# A nanobody against a PABC domain

A lysine projects from a helix of the target, offering a positive charge at its tip and a hydrocarbon stem to pack against. The target is a PABC domain-containing protein from Ranunculales, possibly just one domain of it, and the binder is a nanobody (VHH).

Target sequence: MLGEQLYPLVKNIEHDYAGKITGMLLEMDKTEVLHLIESPDALKRKVSEAMDVLQRAGSGTDAADQLGSLSLN

Starting nanobody: QVQLVESGGGLVQAGGSLRLSCAASGRTSSIYAMGWFRQAPGKEREIVGAINWSDGSTYYADSVRGRVTISRDYAQNTVYLQMNSLKPEDTAVYYCAADVIRVEPGGYNHYLYDYWGQGTQVTVSS

Structure prediction before any mutation:
Amino acid sequence: MLGEQLYPLVKNIEHDYAGKITGMLLEMDKTEVLHLIESPDALKRKVSEAMDVLQRAGSGTDAADQLGSLSLN
Amino acid sequence: QVQLVESGGGLVQAGGSLRLSCAASGRTSSIYAMGWFRQAPGKEREIVGAINWSDGSTYYADSVRGRVTISRDYAQNTVYLQMNSLKPEDTAVYYCAADVIRVEPGGYNHYLYDYWGQGTQVTVSS
Repeated sequence: MLGEQLYPLVKNIEHDYAGKITGMLLEMDKTEVLHLIESPDALKRKVSEAMDVLQRAGSGTDAADQLGSLSLN
Repeated sequence: QVQLVESGGGLVQAGGSLRLSCAASGRTSSIYAMGWFRQAPGKEREIVGAINWSDGSTYYADSVRGRVTISRDYAQNTVYLQMNSLKPEDTAVYYCAADVIRVEPGGYNHYLYDYWGQGTQVTVSS
């Protein structure tokens, strides 16, 4: 439900990773997610943070396991 | 770069059992976790369960309440979903999905999964 509202907003900011970023944001508290939907500046900052995480993980390029000793989750 | 193909769907009577298979090919060394999802007409895609690729630990949604088991065949890069005590409400298209980008915090919403199969229909008649 919240994903259907959030995804298009994220896609306008980061087209290629919109799905993954939306998934990462949906794991936050629902109150915080609702705030992101209502506040374009807050959303842009949070999407940028999520994109930094994905870039360090090697998303969209080869060698995704370069960070292979990440903690168990 | 990961291809997933589901198989094993079909028609089964309520109370019956069915085993779904998901064969992974391509850059399978990048897989962090595999998940099984399902989608009934007019509903959102929902998690059925997931398996961590490295340690084999599993997660199951409450809606399947001990009726399913996920396992993997290491030699064939294949994941199975064993479903028992099937109910008409289990009728859906079942999807296999791969999570290849390890992020924190993790989760089971479908947006987190990067690669998807085309789905296999499971129909449970009463």

Every structure and effect on binding here is a model's prediction, presumably a reasonable guess but never a measurement. Numbering is sequential along each chain, not by an antibody scheme.

That lysine is target K20, and the binder's CDR3 loop surrounds it. D99 and D114 form salt bridges with it, I101 and L112 hydrogen-bond to it through their backbones, and V103 packs against it. Farther along, binder N109 and Y111 lie against target G23, where the lack of a side chain allows a close approach. In the framework, binder E44 hydrogen-bonds to the backbone of target M1, although it sits near the like charge of target E4.

Each design mutates the incumbent, the best design so far, and is compared with it. Mutations are always in the binder, and the starting nanobody is the first incumbent.

## The helix around K20 and G23

With V103F+Y108W, the modelled interface deteriorates sharply. In the incumbent, V103 packs against target K20 and M24, while Y108 only grazes target E27. The variant has no reliable pose, so its new contacts are unknown. Both side chains grow, and the loop may lack room for one or both.

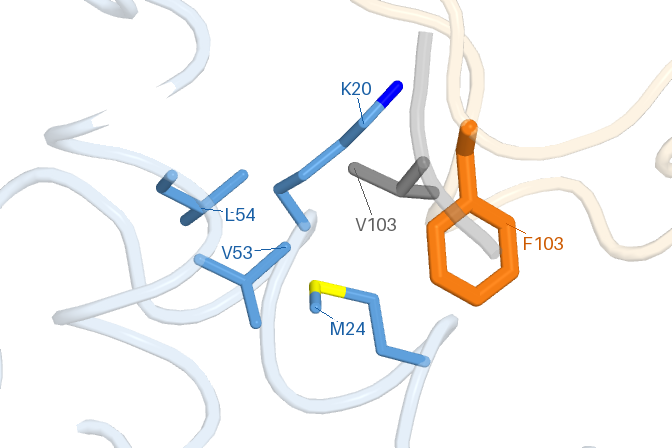
V103F overlaid on the earlier pose near target K20, M24 and L54, with the old side chain gray, the new one orange and target residues blue. Each close-up shows one of several predicted models, with close polar atoms joined by dashes; a bond that most other predictions lack is treated as absent in the text.

N109R+D114E is predicted to bind far more weakly, and the model cannot place it with confidence. N109 normally hydrogen-bonds to target E27 and the G23 backbone, a job suited to a short amide. Glutamate keeps the charge of D114 but reaches farther, which could upset the salt bridge to target K20.

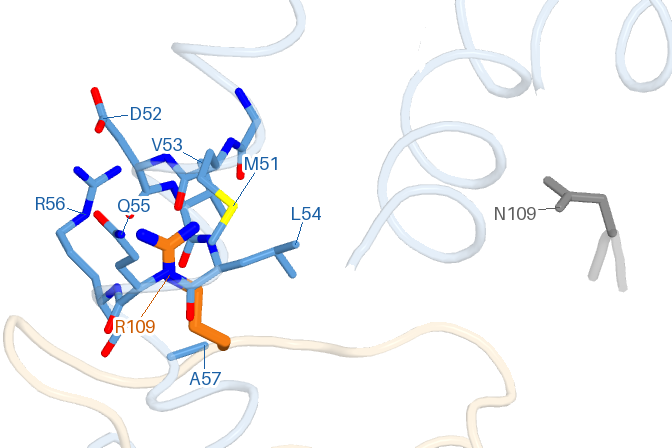
N109R overlaid on the earlier pose, with target V53, L54 and R56.

The predicted effect of R27Y+D114N is strongly negative. Binder R27, in CDR1, has no steady contact to lose, whereas asparagine at 114 keeps aspartate's shape without its charge. Losing the salt bridge to target K20 is the likelier reason that no dependable pose emerges.

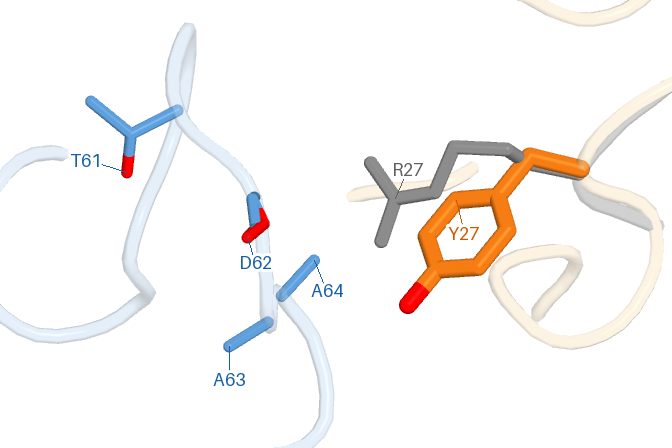
R27Y overlaid on the earlier pose, with target T61 through A64.

D55E+N109F is far inferior by the score, and its placement is uncertain. Binder D55 lies in CDR2, without a lasting target contact. Suspicion therefore falls on F109, whose bulky ring cannot make asparagine's hydrogen bonds to target G23 and E27.

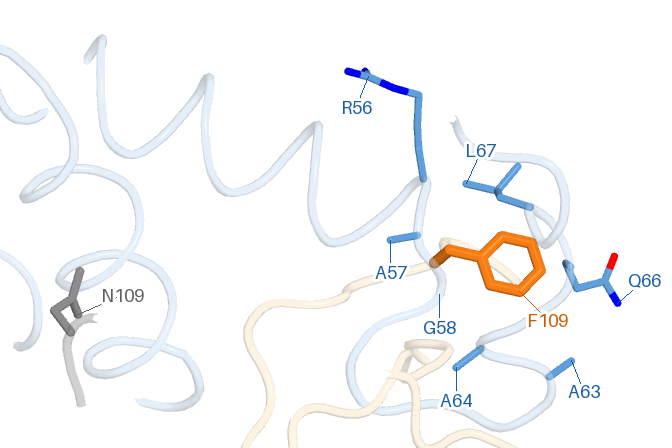
N109F overlaid on the earlier pose, with target A57, A63 and L67.

For E104I+Y111M, predicted affinity is much lower. E104 has no steady partner, but Y111 nestles among target G3, Y7, G19, T22, G23 and L26 and hydrogen-bonds to the G3 backbone. Methionine offers neither the flat ring nor the hydroxyl, which may explain why the model finds no convincing pose.

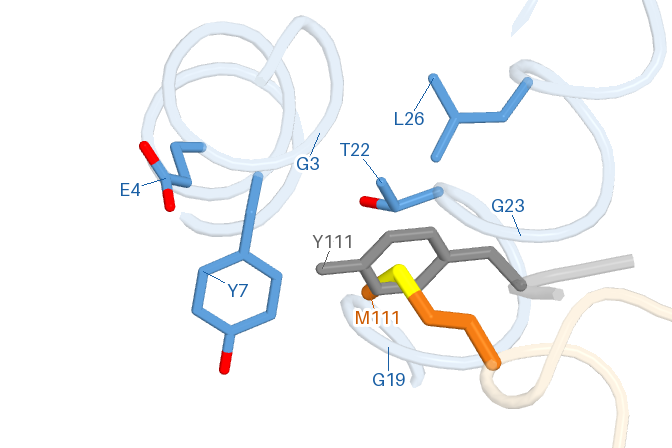
Y111M with target G3, Y7, G19, T22, G23 and L26.

## The rim and the contacts beside M24

Y32K+R102K leaves the score essentially unchanged, so the incumbent stays. In CDR1, Y32 brushes target N73, and K32 makes no steady contact. R102 skims target A57 and L67, while K102 skims only A57. The pose shifts and binder I101 stops packing on target K20, suggesting that these contacts are dispensable.

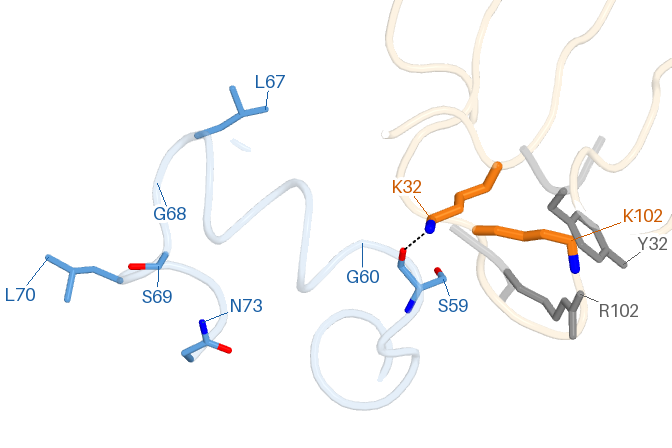
Y32K+R102K with target S59, L67, L70 and N73.

With E104V+L112A, the modelled interface deteriorates badly and no trustworthy pose remains. E104 has no stable contact to give up, but L112 covers target G23 and M24. Alanine can still offer a backbone hydrogen bond to target K20, so the lost hydrophobic cover is a plausible cause.

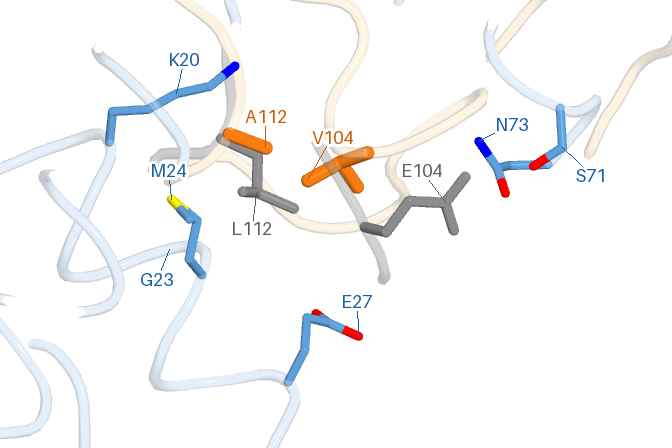
E104V+L112A overlaid on the earlier pose, with target K20, G23, M24 and E27.

I101P+L112Y is predicted to bind much more weakly, with no well-defined complex. Both original residues hydrogen-bond to target K20 through their backbones. Proline constrains the backbone and could misalign one bond, while tyrosine may be too large for leucine's place against target G23 and M24.

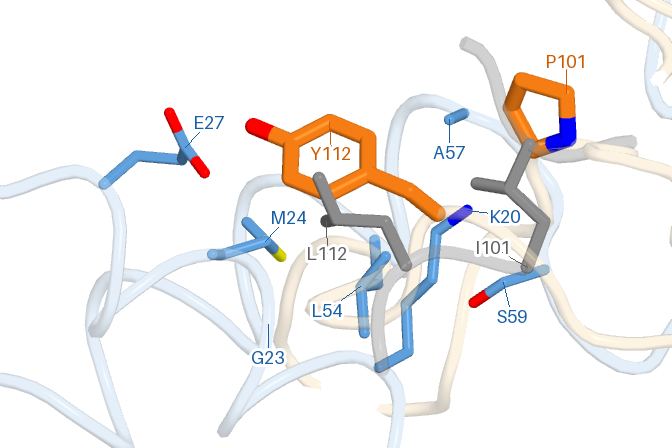
I101P+L112Y overlaid on the earlier pose, with target K20, M24 and L54.

R27H+D114V ranks far below the incumbent by the score and yields no credible pose. Binder R27 again has no regular partner, and valine cannot form the salt bridge from 114 to target K20. Together with the glutamate and asparagine variants, this suggests that both charge and reach matter there.

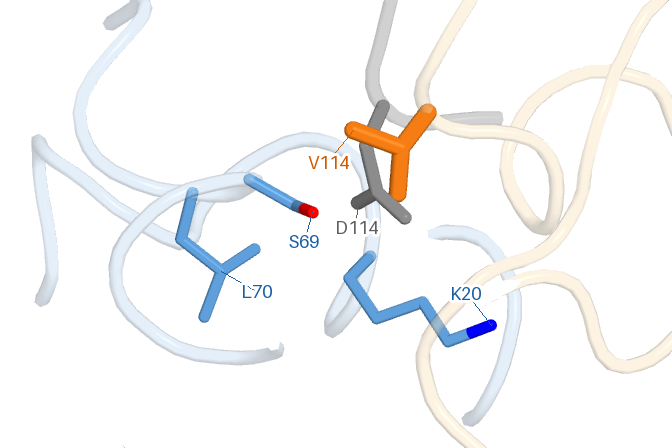
D114V with target K20, S69 and L70.

The predicted effect of V103P+Y108F is heavily negative, leaving the pose unresolved. Y108 barely reaches target E27 and loses only its hydroxyl. Proline seems the greater disturbance, since it could reshape the loop where V103 meets target K20 and M24.

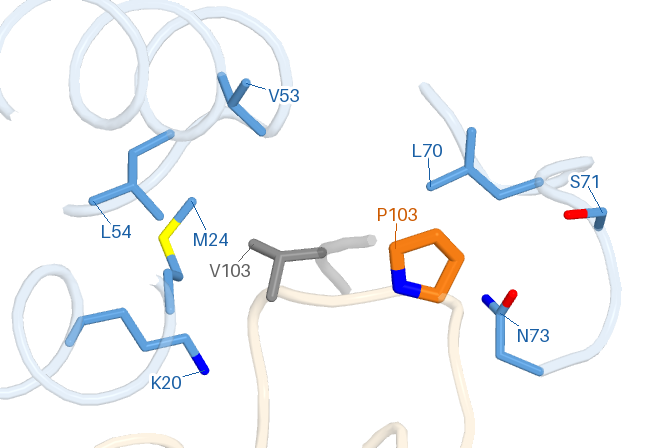
V103P overlaid on the earlier pose, with target K20, M24 and L54.

Predicted affinity falls steeply with N109L+Y111I, and the model settles on no pose. These hydrophobic replacements cannot make the original side-chain hydrogen bonds to target G3, G23 and E27. Exposed backbone on a target needs polar partners, which greasy side chains cannot supply.

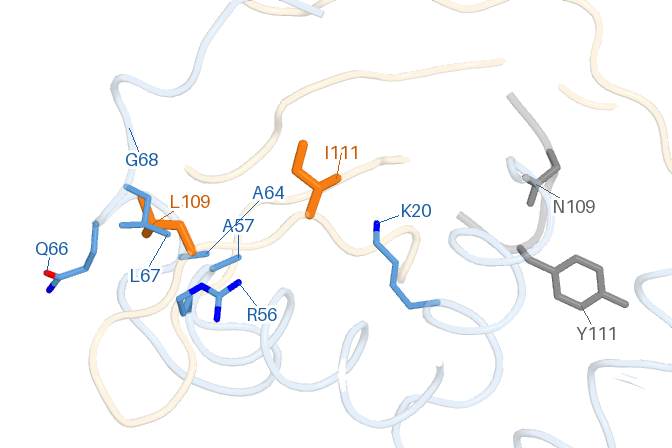
N109L+Y111I overlaid on the earlier pose, with target K20, A57 and L67.

With Y32M+E104L, the modelled interface improves, and this design becomes the incumbent. M32 gives up the faint contact with target N73. Where E104 had no steady partner, L104 packs against target M24, E27 and L67. The pose shifts: binder V103 gains target L54, Y111 adds a hydrogen bond to the target E4 backbone, and I101 stops packing on target K20. Leucine probably helps by covering a hydrophobic patch and removing a negative charge near E27, though Y32M may contribute.

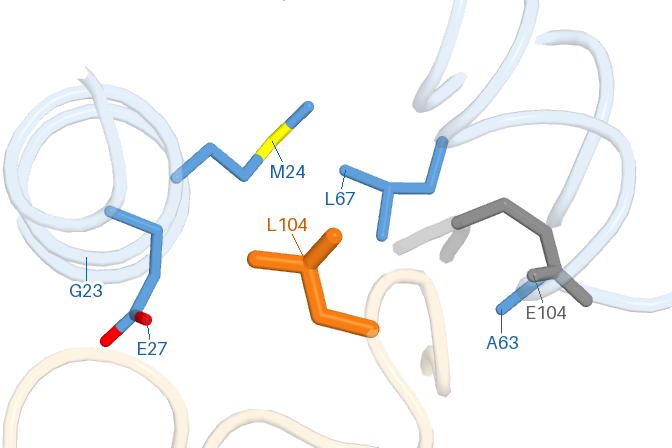
E104L in an overlay with target M24, E27, A63 and L67.

## The CDR3 loop from M24 to E27

V103W+L112M is far inferior to the new incumbent by the score, with no secure pose. V103 now fits among target K20, M24 and L54, where tryptophan is probably too bulky. Methionine stays hydrophobic but lacks the branched shape that L112 presents to target G23 and M24.

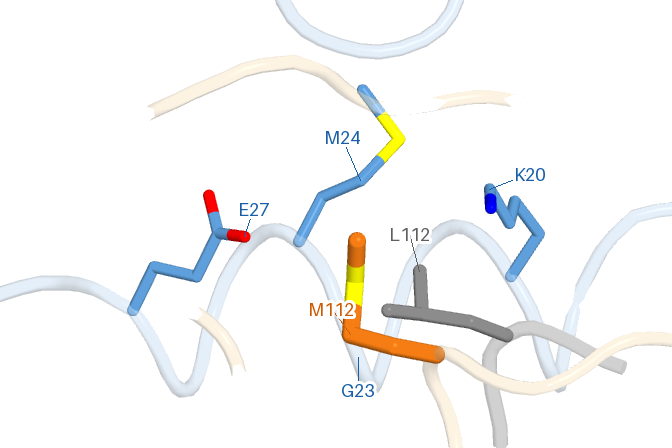
L112M with target K20, G23, M24 and E27.

G107N+L112V is predicted to bind far more weakly. G107 only grazes target E27, whereas N107 packs on it and hydrogen-bonds to the target G23 backbone. V112 keeps its contacts with target K20 and G23 but no longer reaches M24, and binder E44 loses its bond to target M1. The new hydrogen bond apparently cannot offset these losses, or giving up glycine carries its own cost.

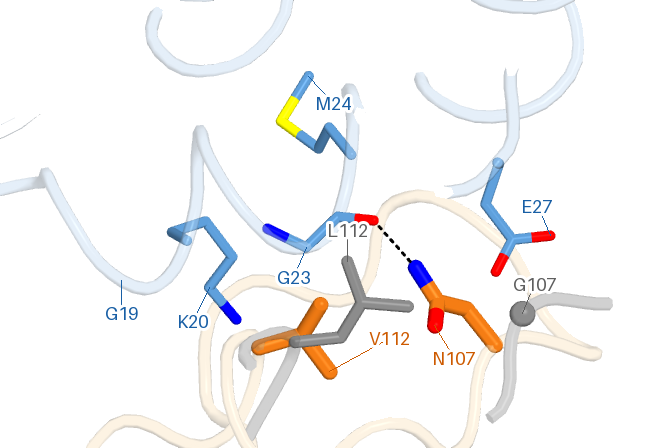
G107N+L112V with target K20, G23, M24 and E27.

For M32K+N109G, the predicted effect is strongly negative. Neither residue at 32 touches the target steadily. G109 loses the hydrogen bonds to target G23 and E27 and merely brushes E27. Binder I101 gains target A57, but V103 loses target K20 and Y111 its bond to target E4. Lysine at 32 was tolerated earlier, so losing the asparagine is the likelier cause.

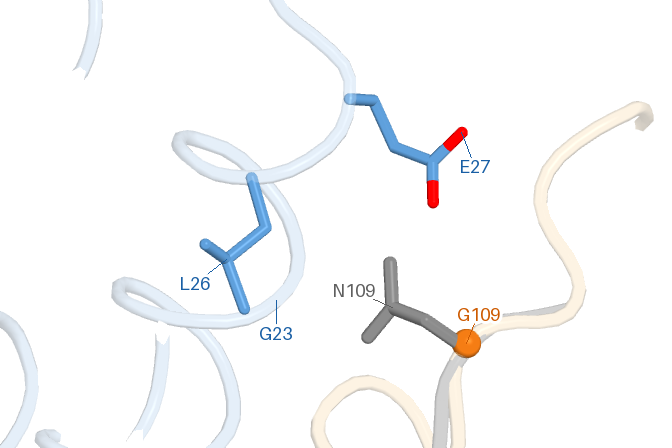
N109G with target G23, L26 and E27.

Predicted affinity is higher with L104I+G106T, which takes over as the incumbent. I104 packs on the same target residues as leucine: M24, E27 and L67. T106 lightly touches E27, where glycine had no steady contact, and binder V103 stops packing on target K20. These contacts do not explain the gain, although two β-branched residues might stiffen the loop. The result also suggests that Y111M was the problem in the earlier design containing I104.

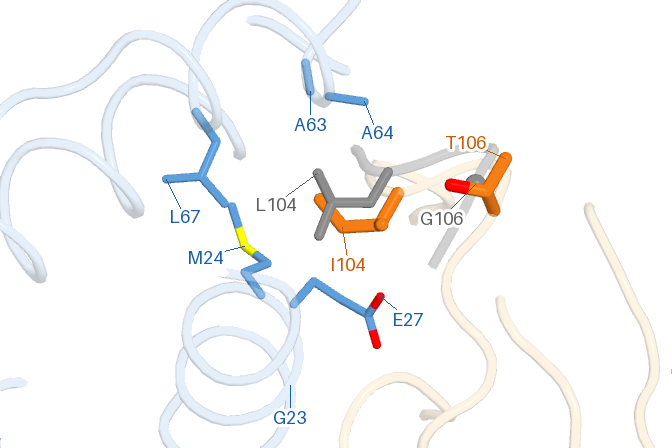
L104I+G106T with target M24, E27, A63 and L67.

With I101L+G107S, the modelled interface deteriorates. L101 keeps the backbone bond to target K20 and adds packing on target L54 and A57. S107 turns a glancing contact with target E27 into packing and a hydrogen bond. However, binder V103 and P105 lose target A63 and A64, respectively, and binder E44 trades its hydrogen bond to target M1 for packing. Local gains may come at the expense of the whole loop's fit.

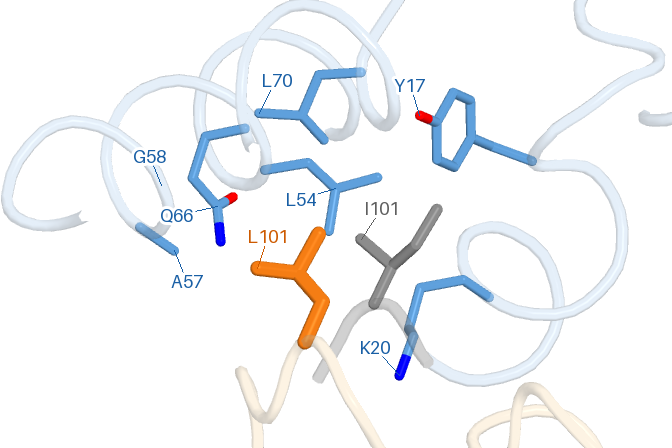
I101L with target Y17, K20, L54 and A57.

## The face between G3 and K20

Y111F+L112P is much inferior by the score and cannot be reliably positioned. Phenylalanine keeps the ring but lacks the hydroxyl suited to bonding with the backbone of target G3 and E4. Proline could distort the L112 backbone bond to target K20 and reduce the cover over M24. Either change might suffice.

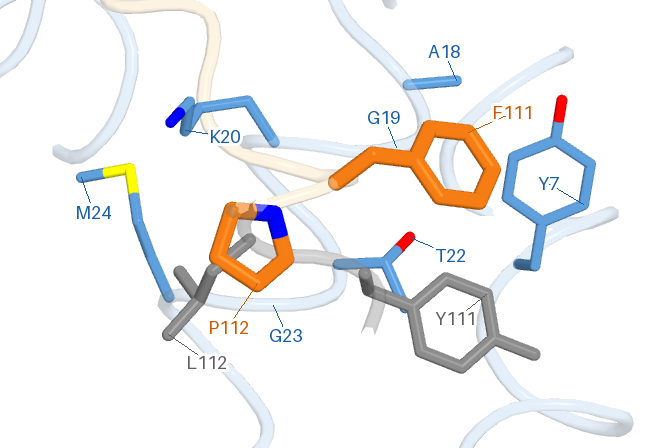
Y111F+L112P overlaid on the earlier pose, with target Y7, K20, G23 and M24.

Y108D+D114S is predicted to bind much more weakly, and its pose is indeterminate. Aspartate at 108 could repel nearby target E27, which tyrosine barely contacted, while serine at 114 cannot keep the salt bridge to target K20.

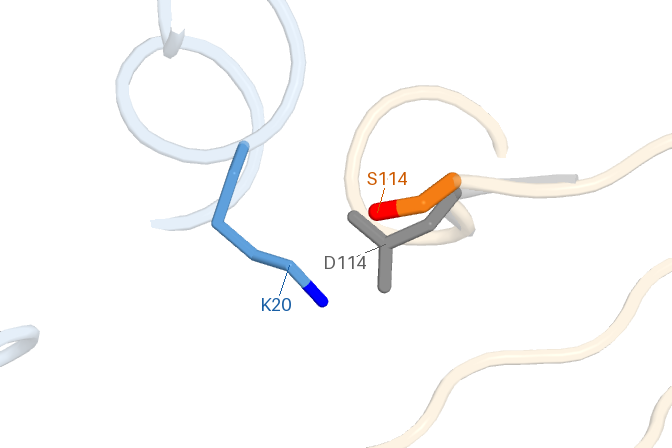
D114S overlaid on the earlier pose, with target K20.

## The whole interface

The best design carries Y32M+E104I+G106T relative to the start. It is far superior to the starting nanobody by the score, and its interface is predicted with confidence.

Final nanobody: QVQLVESGGGLVQAGGSLRLSCAASGRTSSIMAMGWFRQAPGKEREIVGAINWSDGSTYYADSVRGRVTISRDYAQNTVYLQMNSLKPEDTAVYYCAADVIRVIPTGYNHYLYDYWGQGTQVTVSS

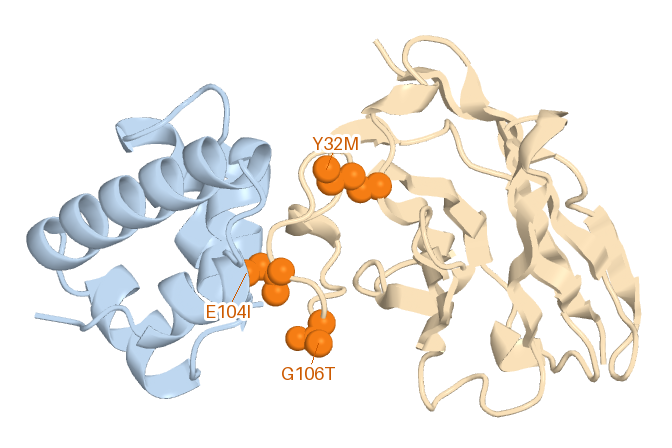
The final complex, with the target pale blue, the binder pale orange and the Y32M+E104I+G106T side chains as orange spheres.

Because mutations always came in pairs, each position's preference is an inference. Around target K20, the predictions favor keeping binder D114 and the backbone bonds from I101 and L112, along with the untested D99 salt bridge. Along the glycine-rich surface at target G3, G19 and G23, they favor binder Y111 for its ring and hydroxyl, and N109 for its short amide.

For hydrophobic packing, they favor moderate, branched side chains: binder L112 over target G23 and M24, V103 against target M24, L54 and A63, and isoleucine or leucine at 104 against target M24 and L67. Binder position 32 appears tolerant, and T106 belongs to the best combination.

The predictions disfavor aromatics or proline at binder 103, proline at 101, and replacing G107, even for an extra hydrogen bond. Above all, they favor preserving N109, Y111, L112 and D114, since every design that alters one of them is predicted to bind far more weakly.